# Mutating a helical minibinder against immunoglobulin-like domain containing receptor 2

The starting design is a 66-residue, three-helix minibinder that lays its first and third helices against strands and loops of its target, immunoglobulin-like domain containing receptor 2. Its second helix touches a smaller patch.

Target: MVEGLQVTVPDKKKVAMLFQPTVLRCHFSTSSHQPAVVQWKFKSYCQDRMGESLGMSSPRAQALSKRNLEWDPYLDCLDSRRTVRVVASKQGSTVTLGDFYRGREITIVHDADLQIGKLMWGDSGLYYCIITTPDDLEGKNEESVELLVLGE

Starting design: LREELRQMIRYIERLIERGNFSPRIMERFKFYYDAMKEALEGDDDDEEIFLIMRSFSNFAYSVEHQ

Predicted starting complex, target first:
């Protein structure tokens, strides 16, 4: 029996096309009768691009990195080595965008789905769906979706 | 995921056709192109396909925004 907060993202990885809209799905369940606060946070891929330039950027190099430690060089770095931005938050019916995203067609709909209008190159990275309730009895209050934006 | 891979292959074909990159960068694009074509034709699983696409996407981004 599970009580308290549970957060689920149906797709841990999503591929979407540049200049098209996308939706990052997030569901949660809670025993709280108070409205949850939903926040989406973005973390870019790690900024160590010079490492790729010094060596061959190849599928074999990626496989060797994964094989050795299950360490992901794109995702596993300190926040100081990447861009971290609040994308949007929702409390009740009010959605507030992070400062970096002002003017973009971004909102939170349904339960906790992040709706992003025309995608841009810089949108690739990790998106964290973070749910806050006063009655967190157990479980993880966040899940992440890796979004990869492809060109047309 | 294979549909997105097909779309990425079409995208890299357009990049190669434009030809406005250095010879070294063009060789890297052709390398990725070959890898993606092989993945589309082979038995690669979605995780392998995603990793190839991510590697290319990050390379292409660095070329166009550096």
């Amino acid at each position: 029996m599970v009580e308290g907060l549970q957060v689920t993202v149906p797709d841990k990885k999503k591929v979407a096309m540049l200049f098209q809209p996308t939706v990052l799905r997030c569901h949660f369940s809670t025993s709280s009768h108070q409205p949850a606060v939903v926040q989406w946070k973005f973390k870019s891929y790690c900024q160590d691009r010079m490492g790729e330039s010094l060596g061959m950027s190849s599928p074999r190099a990626q496989a060797l990195s994964k094989r050795n430690l299950e360490w992901d060089p794109y995702l596993d770095c300190l926040d100081s080595r990447r861009t971290v931005r609040v994308v949007a938050s929702k409390q009740g019916s009010t959605v507030t965008l992070g400062d970096f995203y002002r003017g973009r067609e971004i909102t939170i709909v349904h339960d906790a789905d992040l709706q992003i209008g025309k995608l841009m190159w810089g949108d690739s990275g990790l998106y964290y769906c973070i749910i806050t309730t006063p009655d967190d009895l157990e479980g993880k209050n966040e899940e992440s979706v890796e979004l990869l934006v492809l060109g047309e | 995921l294979r549909e997105e891979l097909r779309q990425m292959i079409r995208y890299i074909e357009r990049l190669i056709e434009r030809g406005n990159f250095s010879p070294r960068i063009m060789e890297r694009f052709k390398f990725y192109y070959d890898a993606m074509k092989e993945a589309l034709e082979g038995d690669d699983d979605d995780e392998e396909i995603f990793l190839i696409m991510r590697s290319f996407s990050n390379f292409a981004y660095s070329v166009e925004h550096q």

On binder helix 3, Phe50 and Met53 cover target strand residues around Val15, while binder Arg54 forms salt bridges with target Asp72 and Glu146. Helix 1 follows the target's C-terminal stretch, Leu150 to Glu152.

Nothing is measured in a lab: the structures are computed, and each effect is judged from the predicted interface. Each candidate puts one binder mutation into the reference, the best design so far.

## p.Asn58Arg

Asn58, on helix 3, rests against target Tyr45 and Tyr74. Under p.Asn58Arg, the interface is predicted to become far weaker. No reliable pose emerges, so contacts cannot explain the loss; perhaps this starting interface cannot accommodate the longer, charged side chain.

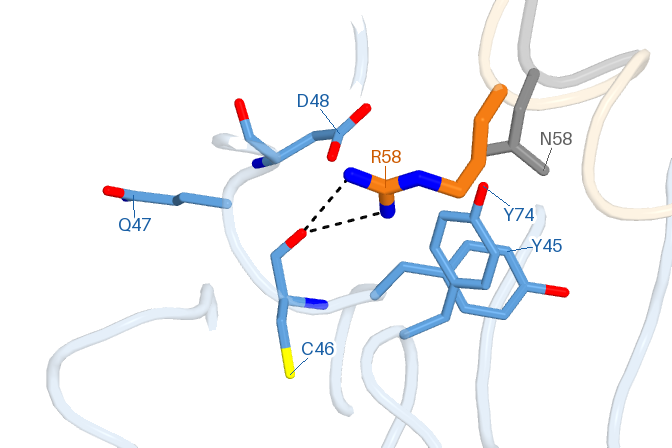
p.Asn58Arg near target Tyr45 and Tyr74, with the old side chain gray, the new one orange and target residues blue. Only one of the repeated predictions is pictured each time, with dashes for its possible hydrogen bonds; only those that persist from model to model count as bonds in the text.

## p.Leu51Ser

Leu51, also on helix 3, has no steady target partner. On this prediction, serine would make binding weaker. The binder's placement becomes uncertain, possibly because a small polar residue supports the helix less well than leucine.

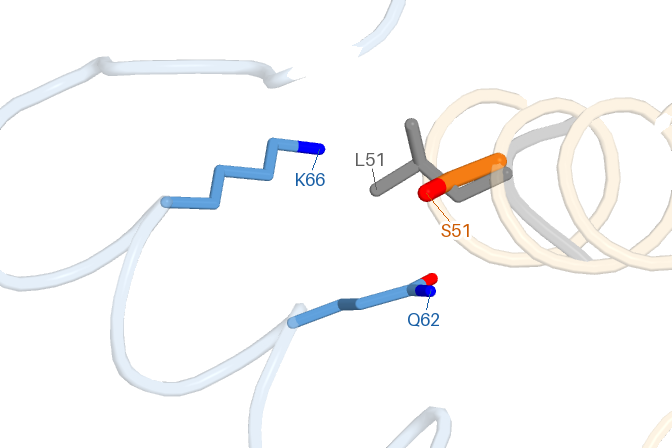
p.Leu51Ser beside target Gln62 and Lys66.

## p.Glu4Ile

Glu4, early in helix 1, lies against target Val15 and Leu150. If p.Glu4Ile were made, binding is expected to suffer. There is no dependable pose to inspect, but isoleucine's β-branching may suit this helical turn poorly.

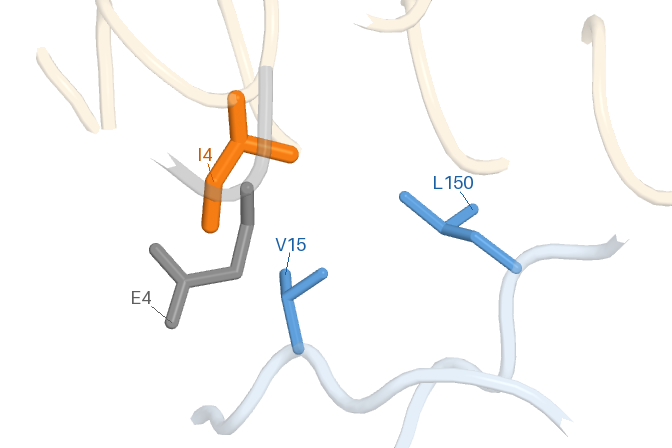
p.Glu4Ile with target Val15 and Leu150.

## p.Tyr32Leu

Tyr32, on helix 2, makes no consistent target contact here. With leucine, the modelled interface becomes weaker. Leu32 finds no partner either, and although binder Leu51 picks up target Lys66, the contacts do not explain the decline.

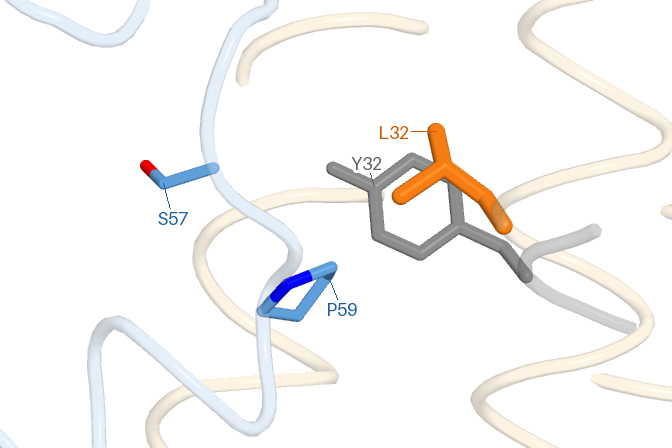
p.Tyr32Leu near target Ser57 and Pro59.

## p.Phe50Val

Phe50 reaches from helix 3 across target Lys13, Val15, Glu146 and Leu148. The prediction is that valine would weaken binding. The binder no longer settles convincingly, probably because valine is too short to cover this strand surface.

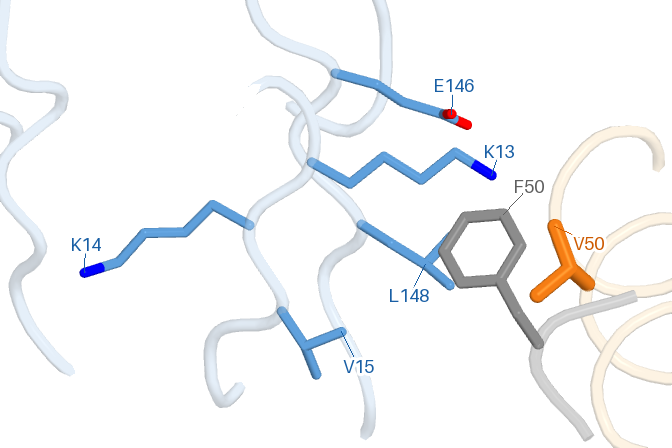
p.Phe50Val among target Lys13, Val15, Glu146 and Leu148.

## p.Phe31Tyr

Phe31, on helix 2, touches target Ser58 and Pro59. If it became tyrosine, predicted binding would be essentially untouched. Tyr31 keeps only Pro59, and the added hydroxyl appears to offer nothing.

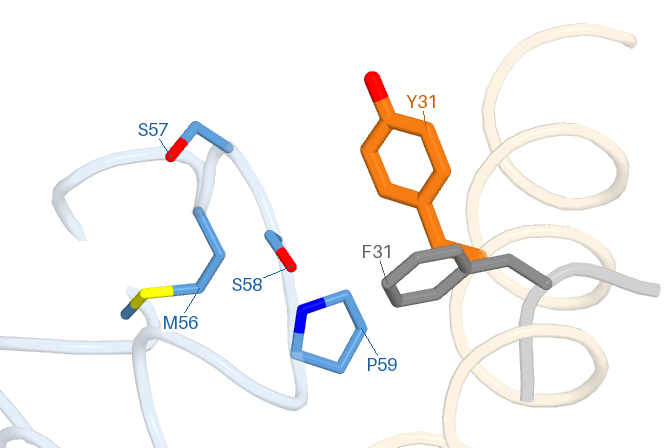
p.Phe31Tyr beside target Ser58 and Pro59.

## p.Leu51Val

This candidate puts valine at Leu51, the helix 3 position without a steady contact. Under p.Leu51Val, the computed interface becomes weaker, with no trustworthy pose. Serine and valine are both smaller than leucine and poorer helix formers, so size or helix stability may matter more than hydrophobicity alone.

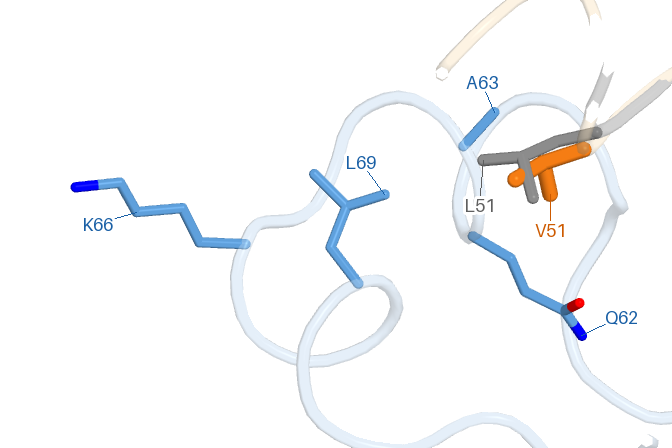
p.Leu51Val near target Gln62, Ala63, Lys66 and Leu69.

## p.Met8Gln

Met8, on helix 1, leans on target Leu150. On this prediction, glutamine would make binding far stronger, and this candidate replaces the starting design as the reference. Gln8 keeps Leu150 and adds a hydrogen bond to the backbone of target Gly151, while binder Glu4 eases off target Val15. Glutamine has roughly methionine's reach but ends in an amide, which plausibly pins the target's tail without sacrificing the packing.

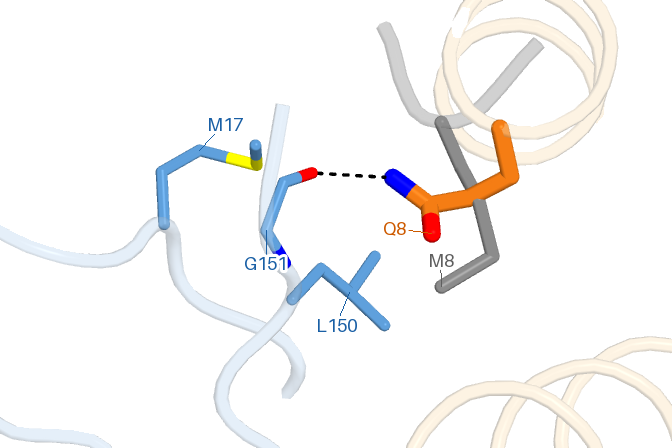
p.Met8Gln with target Met17, Leu150 and Gly151.

## p.Tyr61Thr

Tyr61, late in helix 3, sits against target Trp121. If threonine replaced it, binding is expected to stay about the same. Thr61 still touches Trp121 and hydrogen-bonds to its backbone. Changes elsewhere may cancel: among them, binder Glu47 gains a salt bridge to target Arg67, while binder Glu38 loses one to target Arg60.

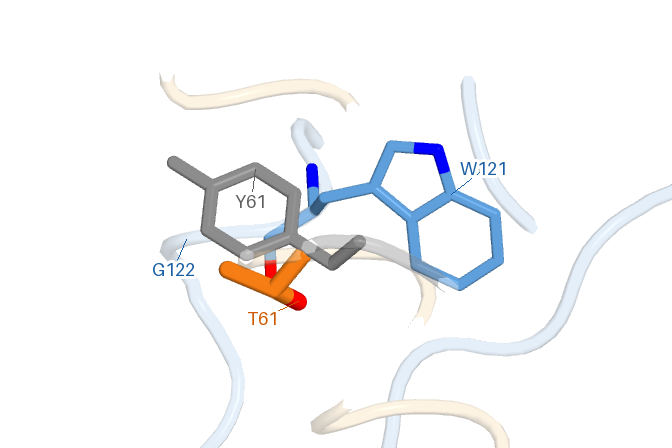
p.Tyr61Thr beside target Trp121 and Gly122.

## p.Arg28Met

Arg28, on helix 2, has no regular contact with the target. Under p.Arg28Met, the predicted interface is neither stronger nor weaker. Methionine makes none either, suggesting that this position lies outside the working interface.

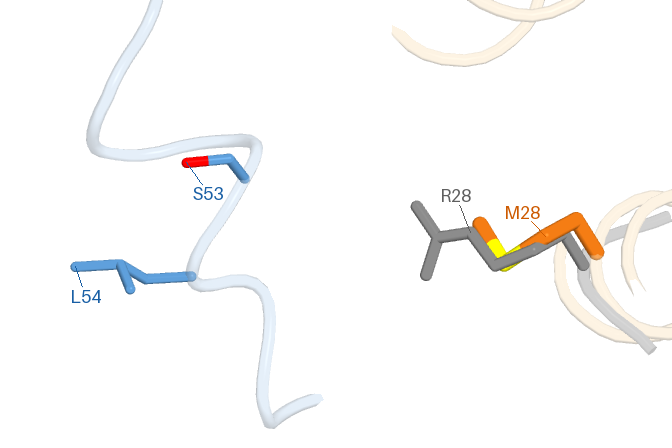
p.Arg28Met near target Ser53 and Leu54.

## p.Asp44Gln

Asp44, in the loop before helix 3, forms a salt bridge with target Arg60. As modelled, glutamine would leave binding much the same. Gln44 only grazes Arg60, and binder Glu48 and Ile52 lose target Leu64 and Arg60 respectively. This charge pair seems dispensable by itself.

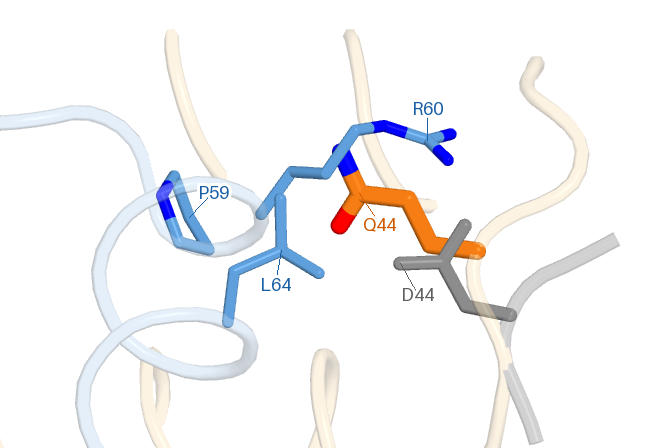
p.Asp44Gln with target Pro59, Arg60 and Leu64.

## p.Gln7Arg

In the reference, Gln7 on helix 1 just brushes target Met17. If p.Gln7Arg were made, computed binding would hardly change. The longer arginine lies against Met17, but gains elsewhere come with losses, including the salt bridge from binder Glu38 to target Arg60, and these may balance.

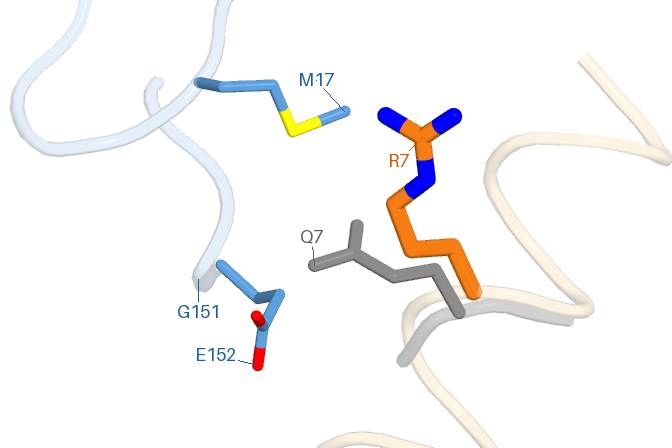
p.Gln7Arg near target Met17, Gly151 and Glu152.

## p.Tyr11Phe

Tyr11, on helix 1, lies along target Gly151 and Glu152. Without its hydroxyl, the interface is predicted to be about as strong. Phe11 holds both contacts, although binder Glu48 loses target Leu64, so the ring probably does the work.

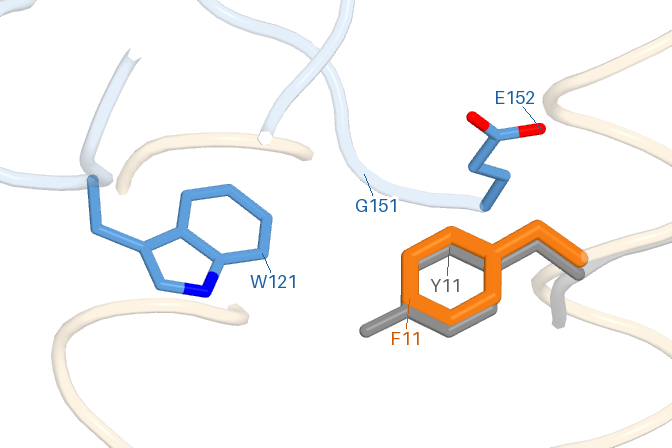
p.Tyr11Phe beside target Trp121, Gly151 and Glu152.

## p.Glu38Val

Glu38, on helix 2, lies against target Arg60 and pairs with its charge. On this prediction, valine would make binding no different. Val38 has no steady target contact, so this salt bridge, too, seems to contribute little alone.

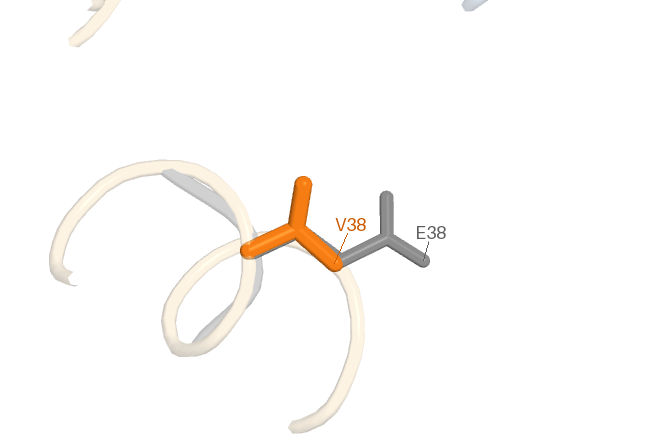
p.Glu38Val, with the old binder laid onto the new pose and no target residue close enough to draw.

## p.Phe50Trp

Phe50 still covers target Lys13, Val15, Glu146 and Leu148. If it became tryptophan, predicted binding would improve, and this candidate, which also carries Gln8, becomes the reference. Trp50 keeps all four partners and hydrogen-bonds to Glu146. Binder Ala60 and Glu64 now reach target Trp121, binder Gln8 settles against target Gly151, and binder Leu1 leaves target Val15. Given the loss with valine, this patch appears to reward a broad ring, with the indole NH suiting the neighbouring carboxylate.

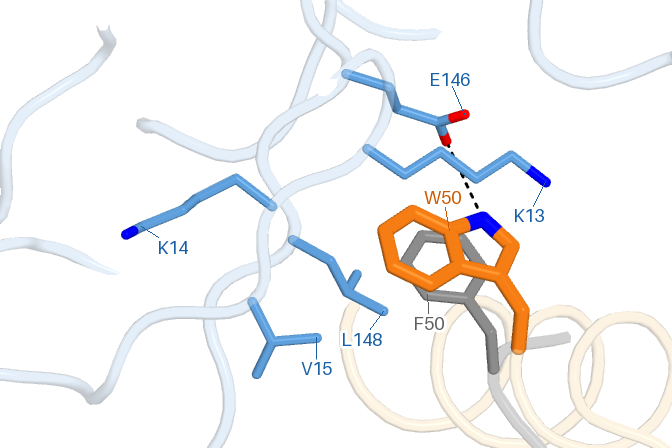
p.Phe50Trp among target Lys13, Val15, Glu146 and Leu148.

## p.Ala60Gly

Ala60, on helix 3, sets its methyl group against target Trp121. Under p.Ala60Gly, the modelled interface becomes far weaker. That contact disappears and binder Gln8 loses its packing against target Gly151, though binder Asp44 gains some against target Arg60. Glycine probably costs twice, removing a snug nonpolar contact and loosening the helix.

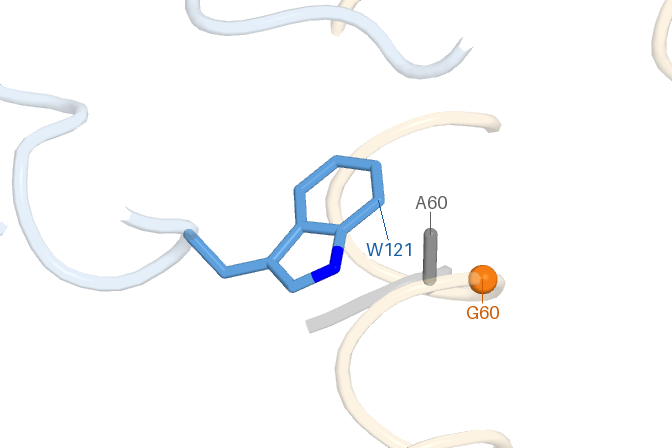
p.Ala60Gly beside target Trp121.

## p.Asn58Arg with Gln8 and Trp50

Asn58 still meets target Tyr45 and Tyr74. Here the prediction is that arginine would make little difference to binding. Arg58 keeps both tyrosines and forms a salt bridge with target Glu52, perhaps offset by the nearby positive charge of target Arg49. Binder Ser57 also gains a hydrogen bond to target Ser124. The firmer predicted interface may now absorb a mutation that the starting design could not.

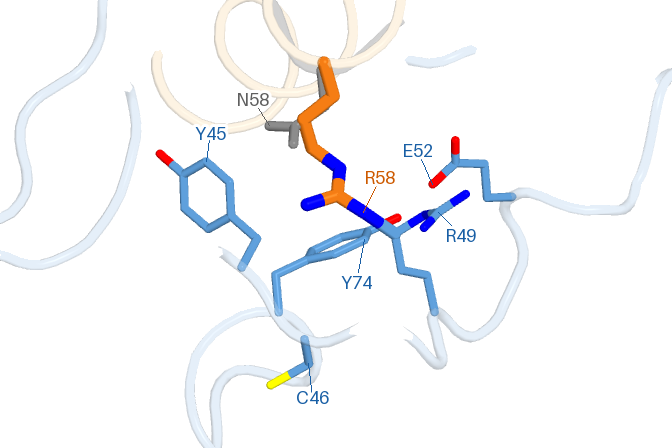
p.Asn58Arg with target Tyr45, Arg49, Glu52 and Tyr74.

## p.Tyr11Phe with Gln8 and Trp50

Tyr11 now touches target Trp121 as well as Gly151 and Glu152. If phenylalanine took its place, binding is again expected to be unaffected. All three contacts persist, consistent with a dispensable hydroxyl.

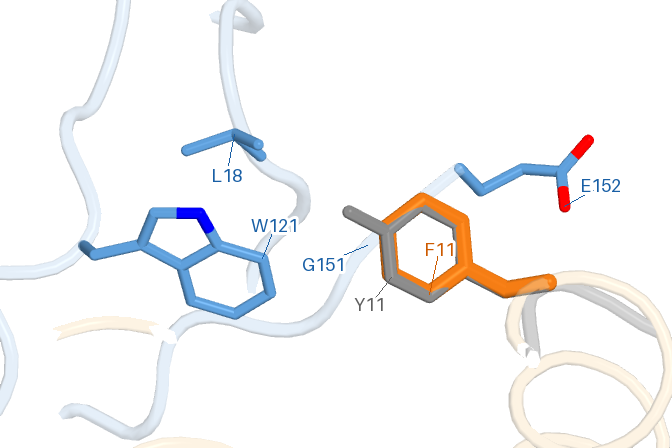
p.Tyr11Phe near target Leu18, Trp121, Gly151 and Glu152.

## p.Glu4Tyr

Glu4, on helix 1, now only skims target Val15, Met17 and Leu150. Under p.Glu4Tyr, the computed interface becomes neither stronger nor weaker. The ring lies against all three, so extra contact here seems to buy little. Tyrosine lacks isoleucine's β-branch, which may explain the tolerance, but the reference has also changed.

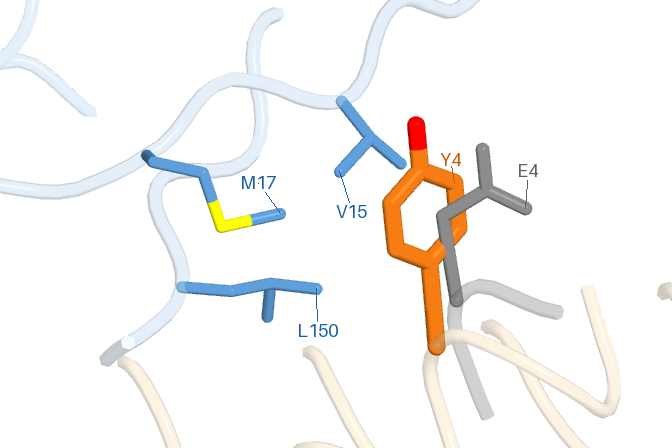
p.Glu4Tyr with target Val15, Met17 and Leu150.

## The final design and what the target wants

The best design carries p.Met8Gln and p.Phe50Trp. Its interface is confidently modelled and predicted to be far better than the starting one.

Final design: LREELRQQIRYIERLIERGNFSPRIMERFKFYYDAMKEALEGDDDDEEIWLIMRSFSNFAYSVEHQ

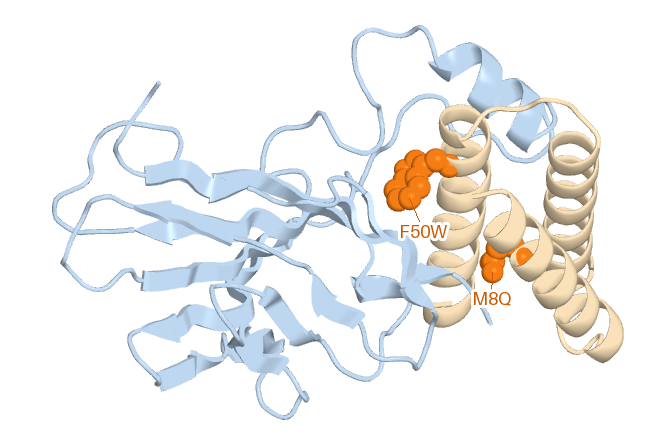
The whole final complex, with the target pale blue, the binder pale orange and the side chains of p.Met8Gln and p.Phe50Trp as orange spheres.

The predictions favor an amide at binder position 8 that can lie on target Leu150 and bond to the Gly151 backbone. At 50 they favor a large aromatic that covers the strands and hydrogen-bonds to target Glu146, and at 60, alanine against target Trp121. Binder Arg54, paired with target Asp72 and Glu146, and binder Arg14 and Ser57, bonded to the target's backbone, also belong to the interface, though no candidate tests them.

They disfavor glycine at 60, valine at 50 and, at least in the starting design, smaller replacements for Leu51 or Tyr32 and isoleucine at 4. Asparagine is the safer choice at 58, where arginine's effect depends on the background. The mutations tried at 7, 11, 28, 31 and 61 make little predicted difference, as does removing either salt bridge to target Arg60 singly.